Antibody Fv design against a putative nucleotidyltransferase from Cyanophyceae

Target sequence: MSSLILSRQLQQTLKQLKQQLQNTYQDQLVNLILFGSQARGDAEPDSDVDILVILAKDVNPVAEIKHNNPLISGLSLETDQLINCIYLSEKDWHHLKTPLLQNIRKEGIFV

Starting Fv, with heavy (H:) and light (L:) chains each numbered sequentially: VH: EVQLQQSGPELVKPGASVKMSCKASGYTSTSDEANWVKQSHGKSLEWIGRINILIGDTFYNQKFKGKATLTVDKSSRTAHMELRSLTSADSALYFCVRPGGGDAHAFAYWGQGTTVTVSS VL: DILLTQSPAILSVSPGERVSFSCRASQSYEYNSHWYQQRTNGSPRLVIKYVSTLESGIPSRFSGSGSGTDFTLSINSVESEDIADYYCQQSPLALTTFGGGTKLEIK

Predicted complex (target, then binder):
Amino acid sequence: MSSLILSRQLQQTLKQLKQQLQNTYQDQLVNLILFGSQARGDAEPDSDVDILVILAKDVNPVAEIKHNNPLISGLSLETDQLINCIYLSEKDWHHLKTPLLQNIRKEGIFV
Amino acid sequence: EVQLQQSGPELVKPGASVKMSCKASGYTSTSDEANWVKQSHGKSLEWIGRINILIGDTFYNQKFKGKATLTVDKSSRTAHMELRSLTSADSALYFCVRPGGGDAHAFAYWGQGTTVTVSS
Amino acid sequence: DILLTQSPAILSVSPGERVSFSCRASQSYEYNSHWYQQRTNGSPRLVIKYVSTLESGIPSRFSGSGSGTDFTLSINSVESEDIADYYCQQSPLALTTFGGGTKLEIK
Repeated sequence: MSSLILSRQLQQTLKQLKQQLQNTYQDQLVNLILFGSQARGDAEPDSDVDILVILAKDVNPVAEIKHNNPLISGLSLETDQLINCIYLSEKDWHHLKTPLLQNIRKEGIFV
Repeated sequence: EVQLQQSGPELVKPGASVKMSCKASGYTSTSDEANWVKQSHGKSLEWIGRINILIGDTFYNQKFKGKATLTVDKSSRTAHMELRSLTSADSALYFCVRPGGGDAHAFAYWGQGTTVTVSS
Repeated sequence: DILLTQSPAILSVSPGERVSFSCRASQSYEYNSHWYQQRTNGSPRLVIKYVSTLESGIPSRFSGSGSGTDFTLSINSVESEDIADYYCQQSPLALTTFGGGTKLEIK
């Protein structure tokens, strides 16, 4: 996916998201991966910004979503973009072979 | 099939600066995180920092803050590293490295290295 | 700062012997341990990632193991092409650190 050029607005959103998640998770933040239509290059103007957040710890996805909701909601309002994050442990990222994860490995853009 | 091509060797005087480049070709399965590694005297490896080629975000090893500056030319997707205020301690082989796709810091791809020699 | 200590500095073995390289970390990032081979005049080459995962194209005689702060690279039956320096790496997101290396020599 190295040939994709992201809009300046999306680049700024991703930079802000990464900075805020880095502040939250510190050494536990392994990667941010942009996926979905934005990563494929077929996004429409209203397309969501879909992010896989990989953490160096055991992950309860529901708990992480709840914990980060103020940050994600705030950034979504500031940027006028719908940001969706899903959370996964680094262990599961390397071991799970679900169709979603395989698509992200194929088409995802590391942030 | 991914190749990281680095600029050629540099012979420089103390106090000068040097800027080296790294460009990936044939890359379809590498990370967009360009990293730099110093190898002194053919032995020790030190990670210098990384730059994301897409968003330009940087992160530096504290030891190299103020010494190294990482930039990217997004149009050519070429990563650059500038070393400033060179001393003999900066004489080393400098690698451009990238993780494989799906990996964070497991460096699957290494350039050939750029030798910097700081002459007295 | 994470300190990685590799020991010994030099391993000297006969062809066909099993050899093990030791890496000790000052802190545990159990999943972020990687190993590299560097032949003379070559660039480093990823051999093992994430403690025990063999990189594509690496012979199966190489293996990795470890937990906590202690990690091991092993070559089951050493061949002459394995003459190289070997480096361990710990790479938490914010930091990446390499060990000082272990040189493998073949008698």

All structures and outcomes here were predicted by computer, and none was confirmed by experiment.

1. The first mutant changed L:Tyr31 to Thr in CDR-L1, where the tyrosine lay against Glu90, Lys91, His94 and His95 on a target helix. The substitution was predicted to be damaging, and the starting design remained the running best. No reliable binding arrangement emerged. A short threonine probably could not cover the surface that the broad aromatic ring had spanned.

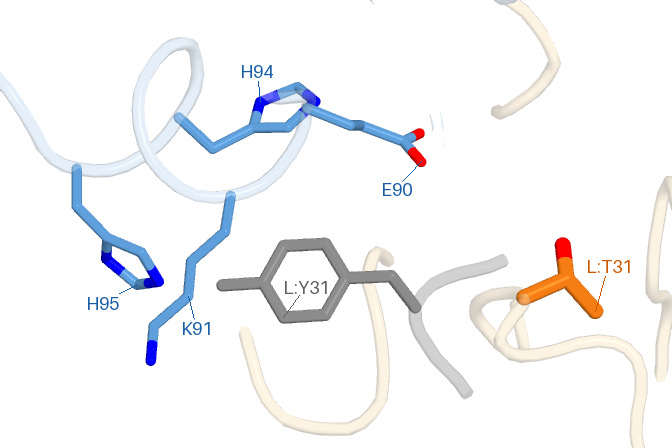
L:Tyr31 to Thr, overlaid near target Glu90, Lys91, His94 and His95, with the old side chain gray, the new one orange and target residues blue. Each close-up shows one of several predicted models, with close polar atoms joined by dashes; a bond that most other predictions lack is treated as absent in the text.

2. Next came H:Ser31 to Ile in CDR-H1, together with L:Ala94 to Ile in CDR-L3. The serine grazed target Phe110, and the alanine grazed target Asp27. The pair was predicted to be damaging. The antibody could not be placed with confidence, perhaps because a branched, greasy side chain was too bulky for one of these edges.

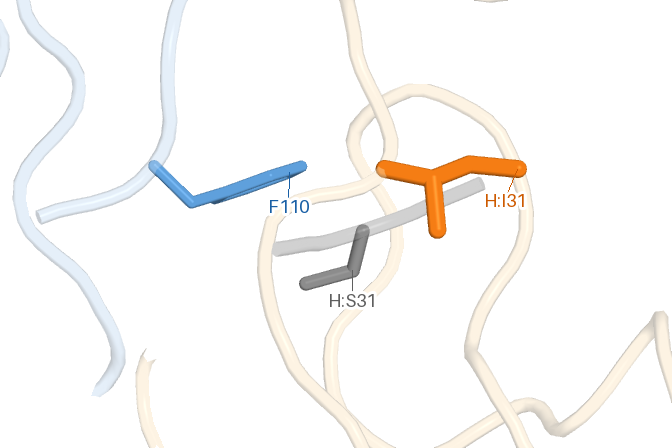
H:Ser31 to Ile beside target Phe110.

3. This mutant combined H:Asp103 to Ser in CDR-H3 with L:Leu93 to Ile in CDR-L3. The aspartate brushed target Asn31, His94 and Phe110, while the leucine just reached target Asp27. The prediction was a damaging effect, again with no trustworthy complex. Such faint original contacts did not explain the loss.

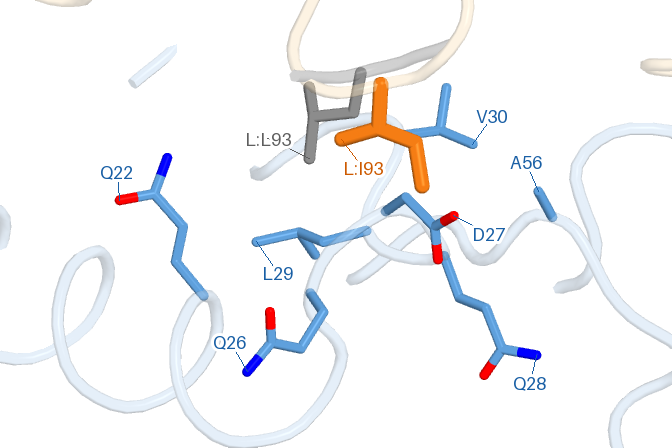
L:Leu93 to Ile near target Asp27, Leu29 and Val30.

4. Two substitutions fell in CDR-H2, H:Leu54 to Tyr and H:Asp57 to Gly. The leucine rested on target Ile109, and the aspartate lay against target Lys18 and formed a salt bridge with it. Together they were predicted to be damaging, and the binding geometry became uncertain. Removing the lysine's charge partner was a plausible cause, although the larger tyrosine may also have fitted poorly.

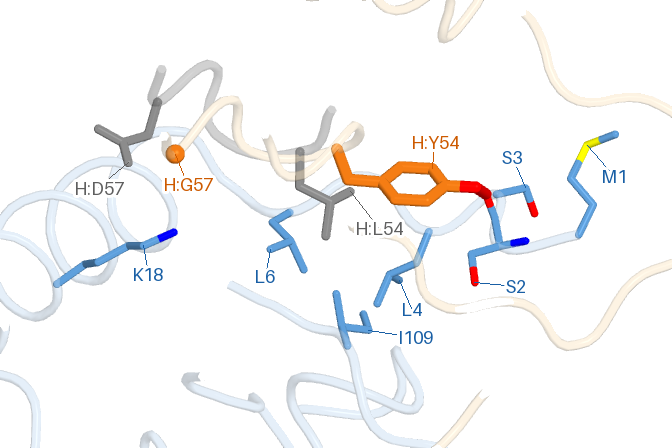
H:Leu54 to Tyr and H:Asp57 to Gly, with target Leu6, Lys18 and Ile109.

5. H:Asp103 to Asn was paired with L:Tyr29 to Trp in CDR-L1. The aspartate skimmed target Asn31, His94 and Phe110, whereas the tyrosine had no lasting contact. This mutant was predicted to be damaging and gave no dependable complex. Asparagine keeps aspartate's shape without its charge, so the charge may have mattered, but the tryptophan could equally have disturbed its own loop.

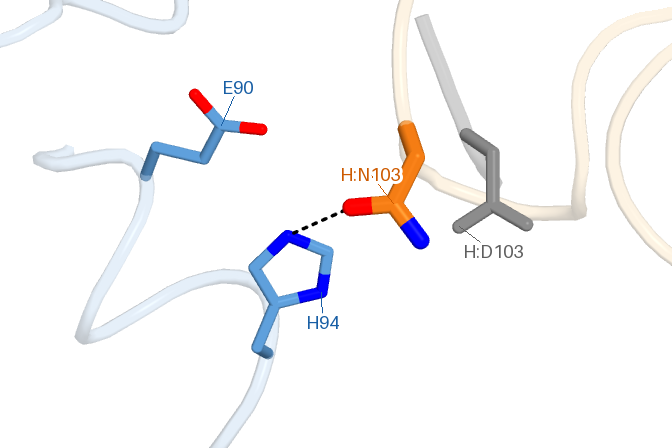
H:Asp103 to Asn near target Glu90 and His94.

6. Here the substitutions were H:Ser31 to Gly and, in CDR-H2, H:Asn52 to Arg. The serine lightly touched target Phe110, while the asparagine hydrogen-bonded to that residue's backbone and leaned on target Val111. A damaging effect was predicted, with the antibody's position left unresolved. Arginine may have been too long for this close approach to the target's C-terminal tail, or glycine may have loosened CDR-H1.

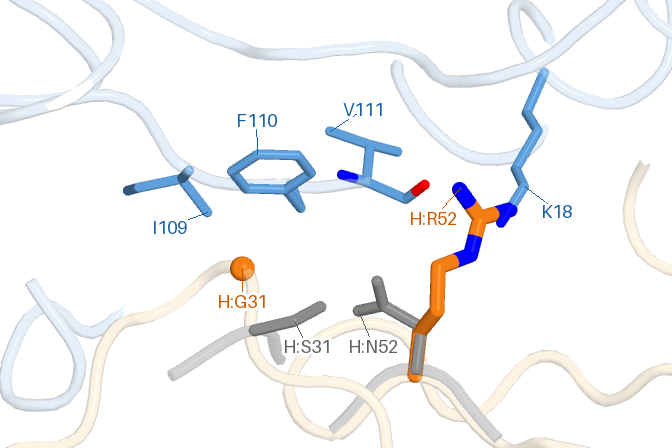
H:Asn52 to Arg and H:Ser31 to Gly, overlaid near target Lys18, Phe110 and Val111.

7. H:Asp32 to Ile in CDR-H1 came with H:Gly102 to Glu in CDR-H3. The aspartate made glancing contact with target Ser2, Ile109 and Phe110, and the glycine's backbone hydrogen-bonded to target Trp93. The combination was predicted to be damaging. No convincing complex formed in the model. A charge beside the tryptophan could have been costly, though the isoleucine's share was unknown.

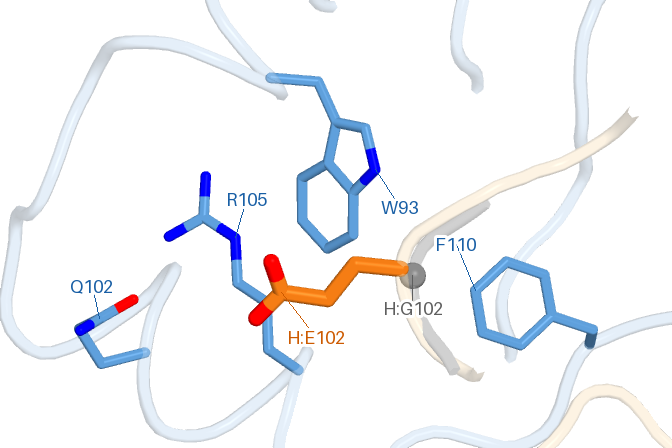
H:Gly102 to Glu, overlaid near target Trp93, Arg105 and Phe110.

8. This mutant joined H:Asp103 to Glu with L:Asn32 to Leu in CDR-L1. The aspartate sat at the margin of target Asn31, His94 and Phe110, and the asparagine hydrogen-bonded to target Glu90. The two were predicted to be damaging, leaving no well-defined placement. Leucine's side chain cannot donate a hydrogen bond, which offered one explanation, and glutamate's extra length offered another.

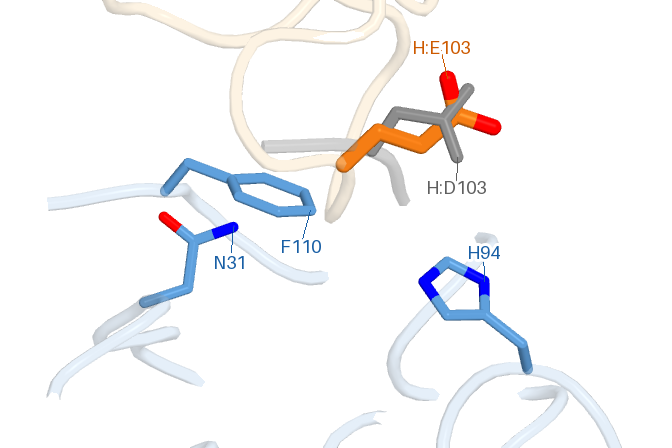
H:Asp103 to Glu, overlaid near target Asn31, His94 and Phe110.

9. Two tyrosines were replaced, L:Tyr31 to Ser and, in CDR-L2, L:Tyr50 to Leu. The first covered target Glu90, Lys91, His94 and His95, and the second both pressed on and hydrogen-bonded to target His94. Losing both was predicted to be damaging, and the mutant could not be positioned reliably. The light chain had probably lost its main hold on this helix.

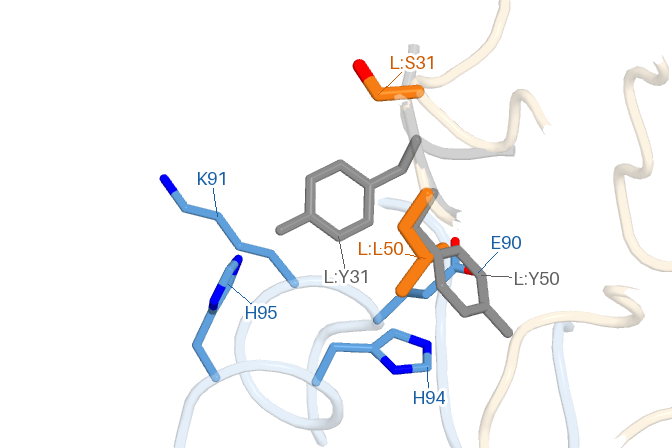
L:Tyr31 to Ser and L:Tyr50 to Leu, overlaid near target Glu90, Lys91, His94 and His95.

10. H:Thr30 to Asn in CDR-H1 accompanied H:Gly101 to Arg in CDR-H3. The threonine had no persistent contact, and the glycine only brushed target Phe110. The pair was predicted to be advantageous and became the running best. The antibody shifted, with H:Asn30 grazing target Ile109 and Phe110 and H:Arg101 lying against target Arg105. At target Gln11, H:Leu54 gained packing while framework H:Lys74 lost a hydrogen bond. Longer reach may have helped, but neither substitution could be credited alone.

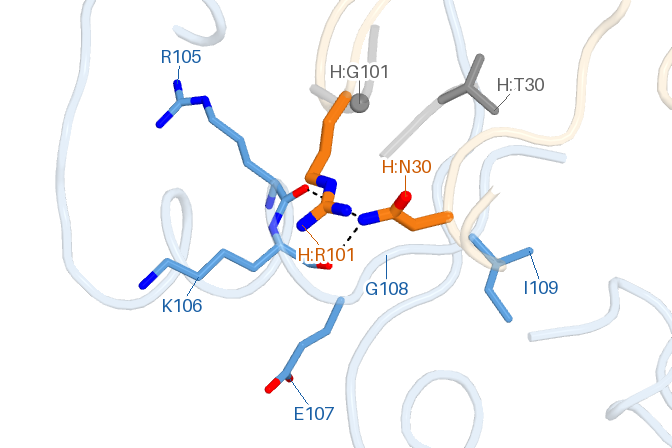
H:Thr30 to Asn and H:Gly101 to Arg, overlaid near target Arg105 through Ile109.

11. On that background came H:Leu54 to Ile and H:Asp57 to Thr. The leucine now rested on target Leu6 and Gln11, and the aspartate still formed its salt bridge with target Lys18. This mutant was predicted to be damaging, and its placement was uncertain. As in mutant 4, the lost charge pair was a likely cause, but both times H:Leu54 had changed too.

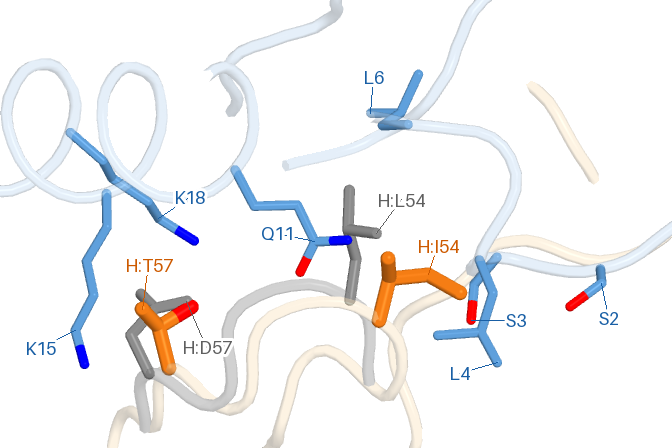
H:Leu54 to Ile and H:Asp57 to Thr, overlaid near target Leu6, Gln11, Lys15 and Lys18.

12. A single substitution, H:Gly102 to Leu, replaced the glycine whose backbone hydrogen-bonded to target Trp93. It was predicted to be advantageous and was carried forward. The leucine nestled against target Ile33, Trp93, Arg105 and Phe110. H:Lys74 regained its bond to target Gln11, and H:Leu54 moved off that residue. The new side chain apparently filled a largely hydrophobic hollow that glycine left empty, and for which the glutamate of mutant 7 would have been a poor match.

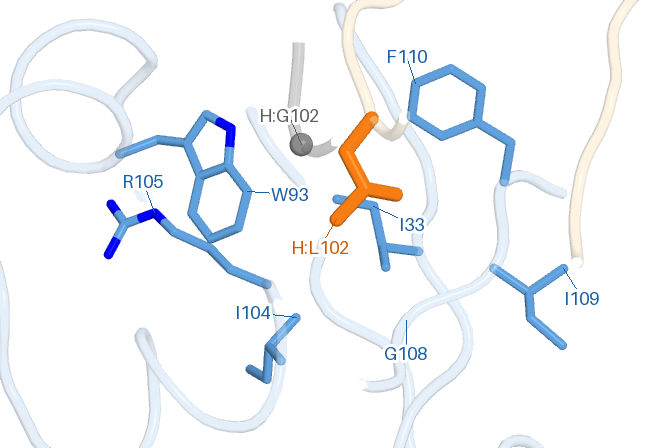
H:Gly102 to Leu among target Ile33, Trp93, Arg105 and Phe110.

13. H:Ser31 to Asn was combined with L:Leu93 to Ala. By now the serine lay on target Ile109 and Phe110 and hydrogen-bonded to the latter's backbone, while the leucine touched target Leu29 and Val30. An advantageous effect was predicted, making this the running best. H:Asn31 kept the packing on Phe110, and L:Ala93 kept both of the leucine's partners. H:Asn30 gained hydrogen bonds to the backbone of target Gly108 and Phe110, and H:Asn52 to that of Phe110. This fit along the tail seemingly outweighed losing H:Glu33's salt bridge with target Lys18 and H:Arg101's bonds to the backbone of target Lys106 and Gly108.

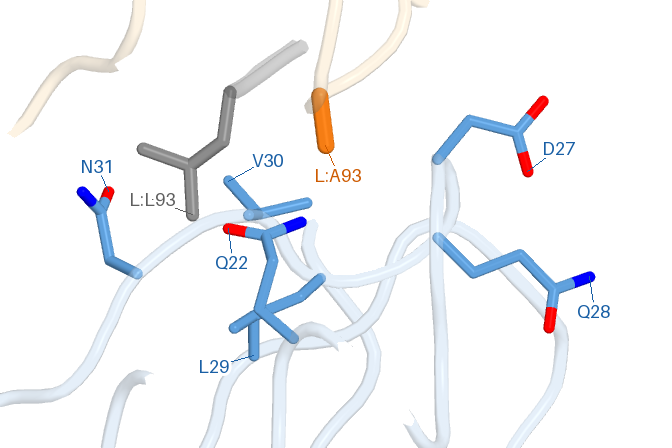
L:Leu93 to Ala near target Asp27, Leu29 and Val30.

14. The next substitutions were H:His105 to Arg in CDR-H3 and L:Leu95 to Pro in CDR-L3, neither original residue having a stable target contact. They were predicted to be advantageous, and both entered the running best. The arginine hydrogen-bonded to the backbone of target Leu29, while the proline stayed clear of the target. Target His94 gained hydrogen bonds from H:Asp103, L:Tyr31 and the H:Leu102 backbone, and H:Arg50 no longer crowded the like-charged target Lys18. CDR-L3 gave up some packing on target Asp27 and Val30. Arginine's reach, a proline-stiffened loop or both may have been responsible.

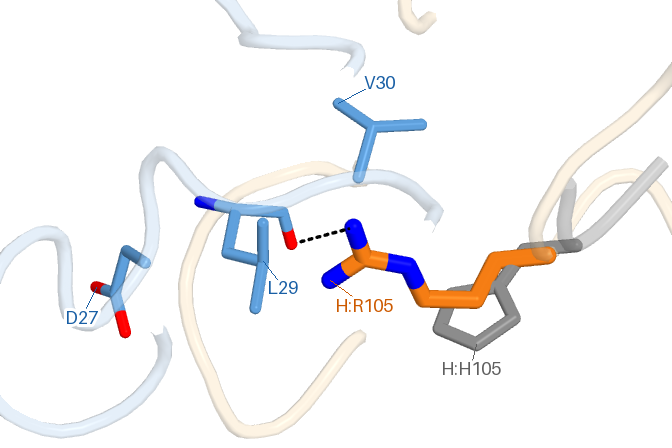
H:His105 to Arg near target Asp27, Leu29 and Val30.

15. L:Ala94 to His altered a residue whose backbone now hydrogen-bonded to target Asp27. The substitution was predicted to be tolerated, with about the same result as the running best, and was not kept. The bond survived, as suits a contact made by the main chain. Elsewhere, H:Asn30 stopped packing on target Gly108, and H:Arg50 lost a hydrogen bond to target Gln22.

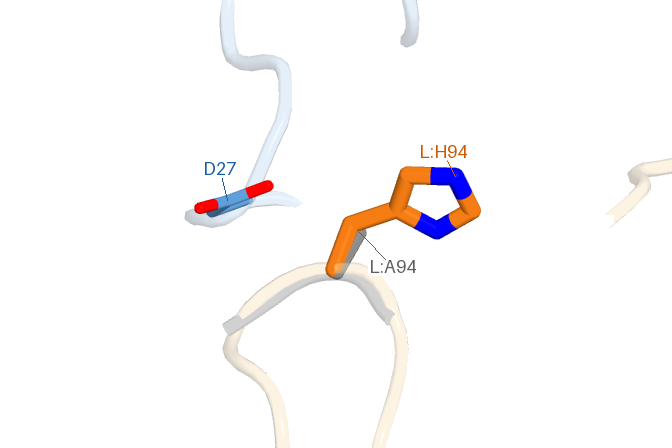
L:Ala94 to His beside target Asp27.

16. L:Tyr50 to Ile removed a ring that lay on target Glu90 and His94 and hydrogen-bonded to Glu90. This was predicted to be severely damaging. Isoleucine still touched His94 but lost Glu90. H:Leu102 and H:Asp103 also lost their bonds to His94, and H:Asn30 its packing on target Gly108. The ring and hydroxyl probably steadied the surrounding network, a role that the leucine of mutant 9 could not have filled either.

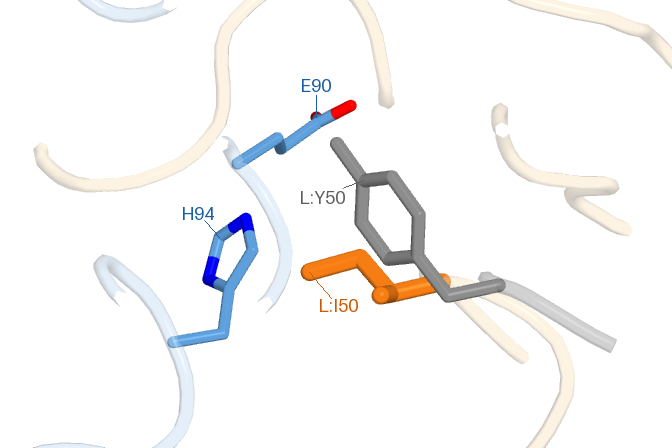
L:Tyr50 to Ile beside target Glu90 and His94.

17. H:Asn52 to Ser was tried with L:Tyr31 to Arg. The asparagine leaned on target Val111, and the tyrosine covered target Glu90, Lys91, His94 and His95, hydrogen-bonding to His94. The prediction was damaging for this pair. Serine only grazed target Lys18 and Val111, and arginine found no steady partner. H:Glu33 and H:Arg101 recovered bonds to the target, but H:Asn30, H:Arg50 and H:Leu102 lost contacts. Alongside mutants 1 and 9, this suggested that the helix favored a flat aromatic ring, which a long charged chain could not replace.

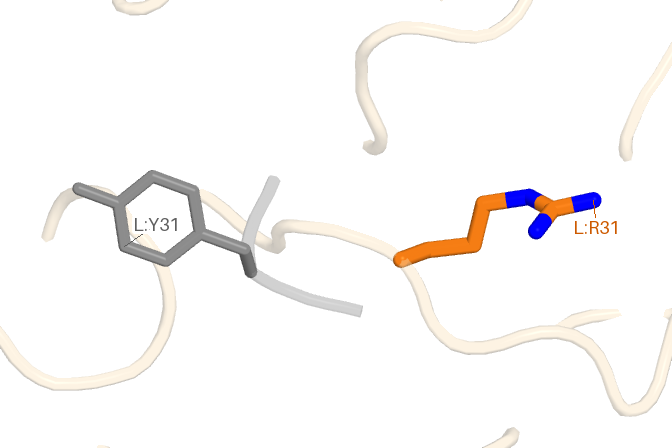
L:Tyr31 to Arg in overlay, with no target residue near enough to be drawn.

18. H:Asn31 to Trp came with H:Arg50 to Trp in CDR-H2. The asparagine rested on target Phe110, and the arginine hydrogen-bonded to target Gln22. The mutant was predicted to be strongly damaging. The antibody shifted, leaving H:Trp31 without steady contact and H:Trp50 against target Lys18. H:Arg101 and H:Leu102 gained contacts, but H:Asn30 lost its hold on target Gly108 and Phe110. One or both bulky rings probably pushed CDR-H1 off the tail.

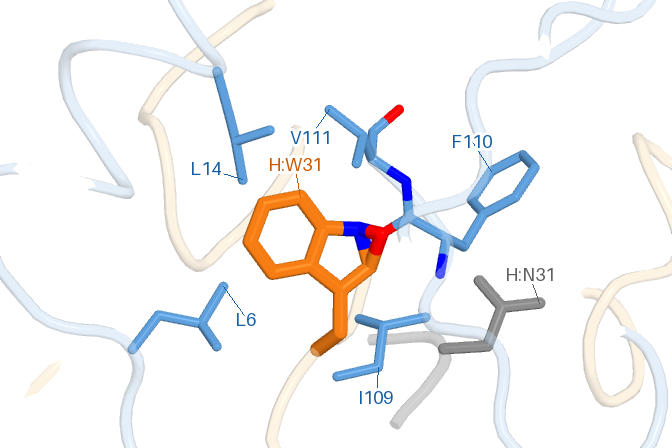
H:Asn31 to Trp, overlaid near target Ile109, Phe110 and Val111.

The overall best was mutant 14, predicted to be far better than the start and modelled with a confident interface. It carried H:Asn30, H:Asn31, H:Arg101, H:Leu102, H:Arg105, L:Ala93 and L:Pro95.

Its sequence: VH: EVQLQQSGPELVKPGASVKMSCKASGYTSNNDEANWVKQSHGKSLEWIGRINILIGDTFYNQKFKGKATLTVDKSSRTAHMELRSLTSADSALYFCVRPGRLDARAFAYWGQGTTVTVSS VL: DILLTQSPAILSVSPGERVSFSCRASQSYEYNSHWYQQRTNGSPRLVIKYVSTLESGIPSRFSGSGSGTDFTLSINSVESEDIADYYCQQSPAAPTTFGGGTKLEIK

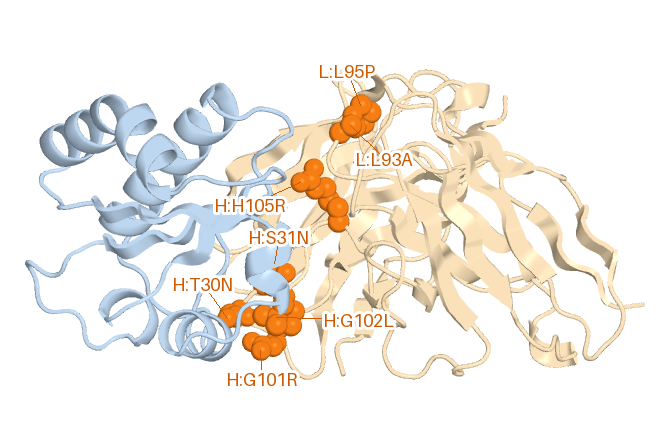
The whole final complex, with the target pale blue, the binder pale orange and side chains differing from the start as orange spheres.

The predictions favored tyrosines at L:31 and L:50 against the target helix bearing Glu90 and His94, supported by hydrogen bonds from L:Asn32 and H:Asp103. They also favored leucine at H:102, beside target Trp93 and Arg105. Single substitutions backed both tyrosines and this leucine, making them the firmest lessons.

The remaining preferences rested on paired substitutions or modelled contacts. The target's tail, Gly108 to Val111, suited compact asparagines at H:30, H:31 and H:52. The helix from target Gln11 to Gln22 suited hydrophobic H:Ile55, acidic H:Asp57 opposite Lys18, and hydrogen bonds from H:Arg50 and H:Lys74. Arginines at H:101 and H:105 reached the backbone of target Arg105 and Leu29, respectively, while L:94 accepted either alanine or histidine.

The predictions argued against stripping either light-chain tyrosine of its ring and, less certainly, against removing the charge at H:57, replacing H:Asp103 or crowding the target's tail with bulky side chains.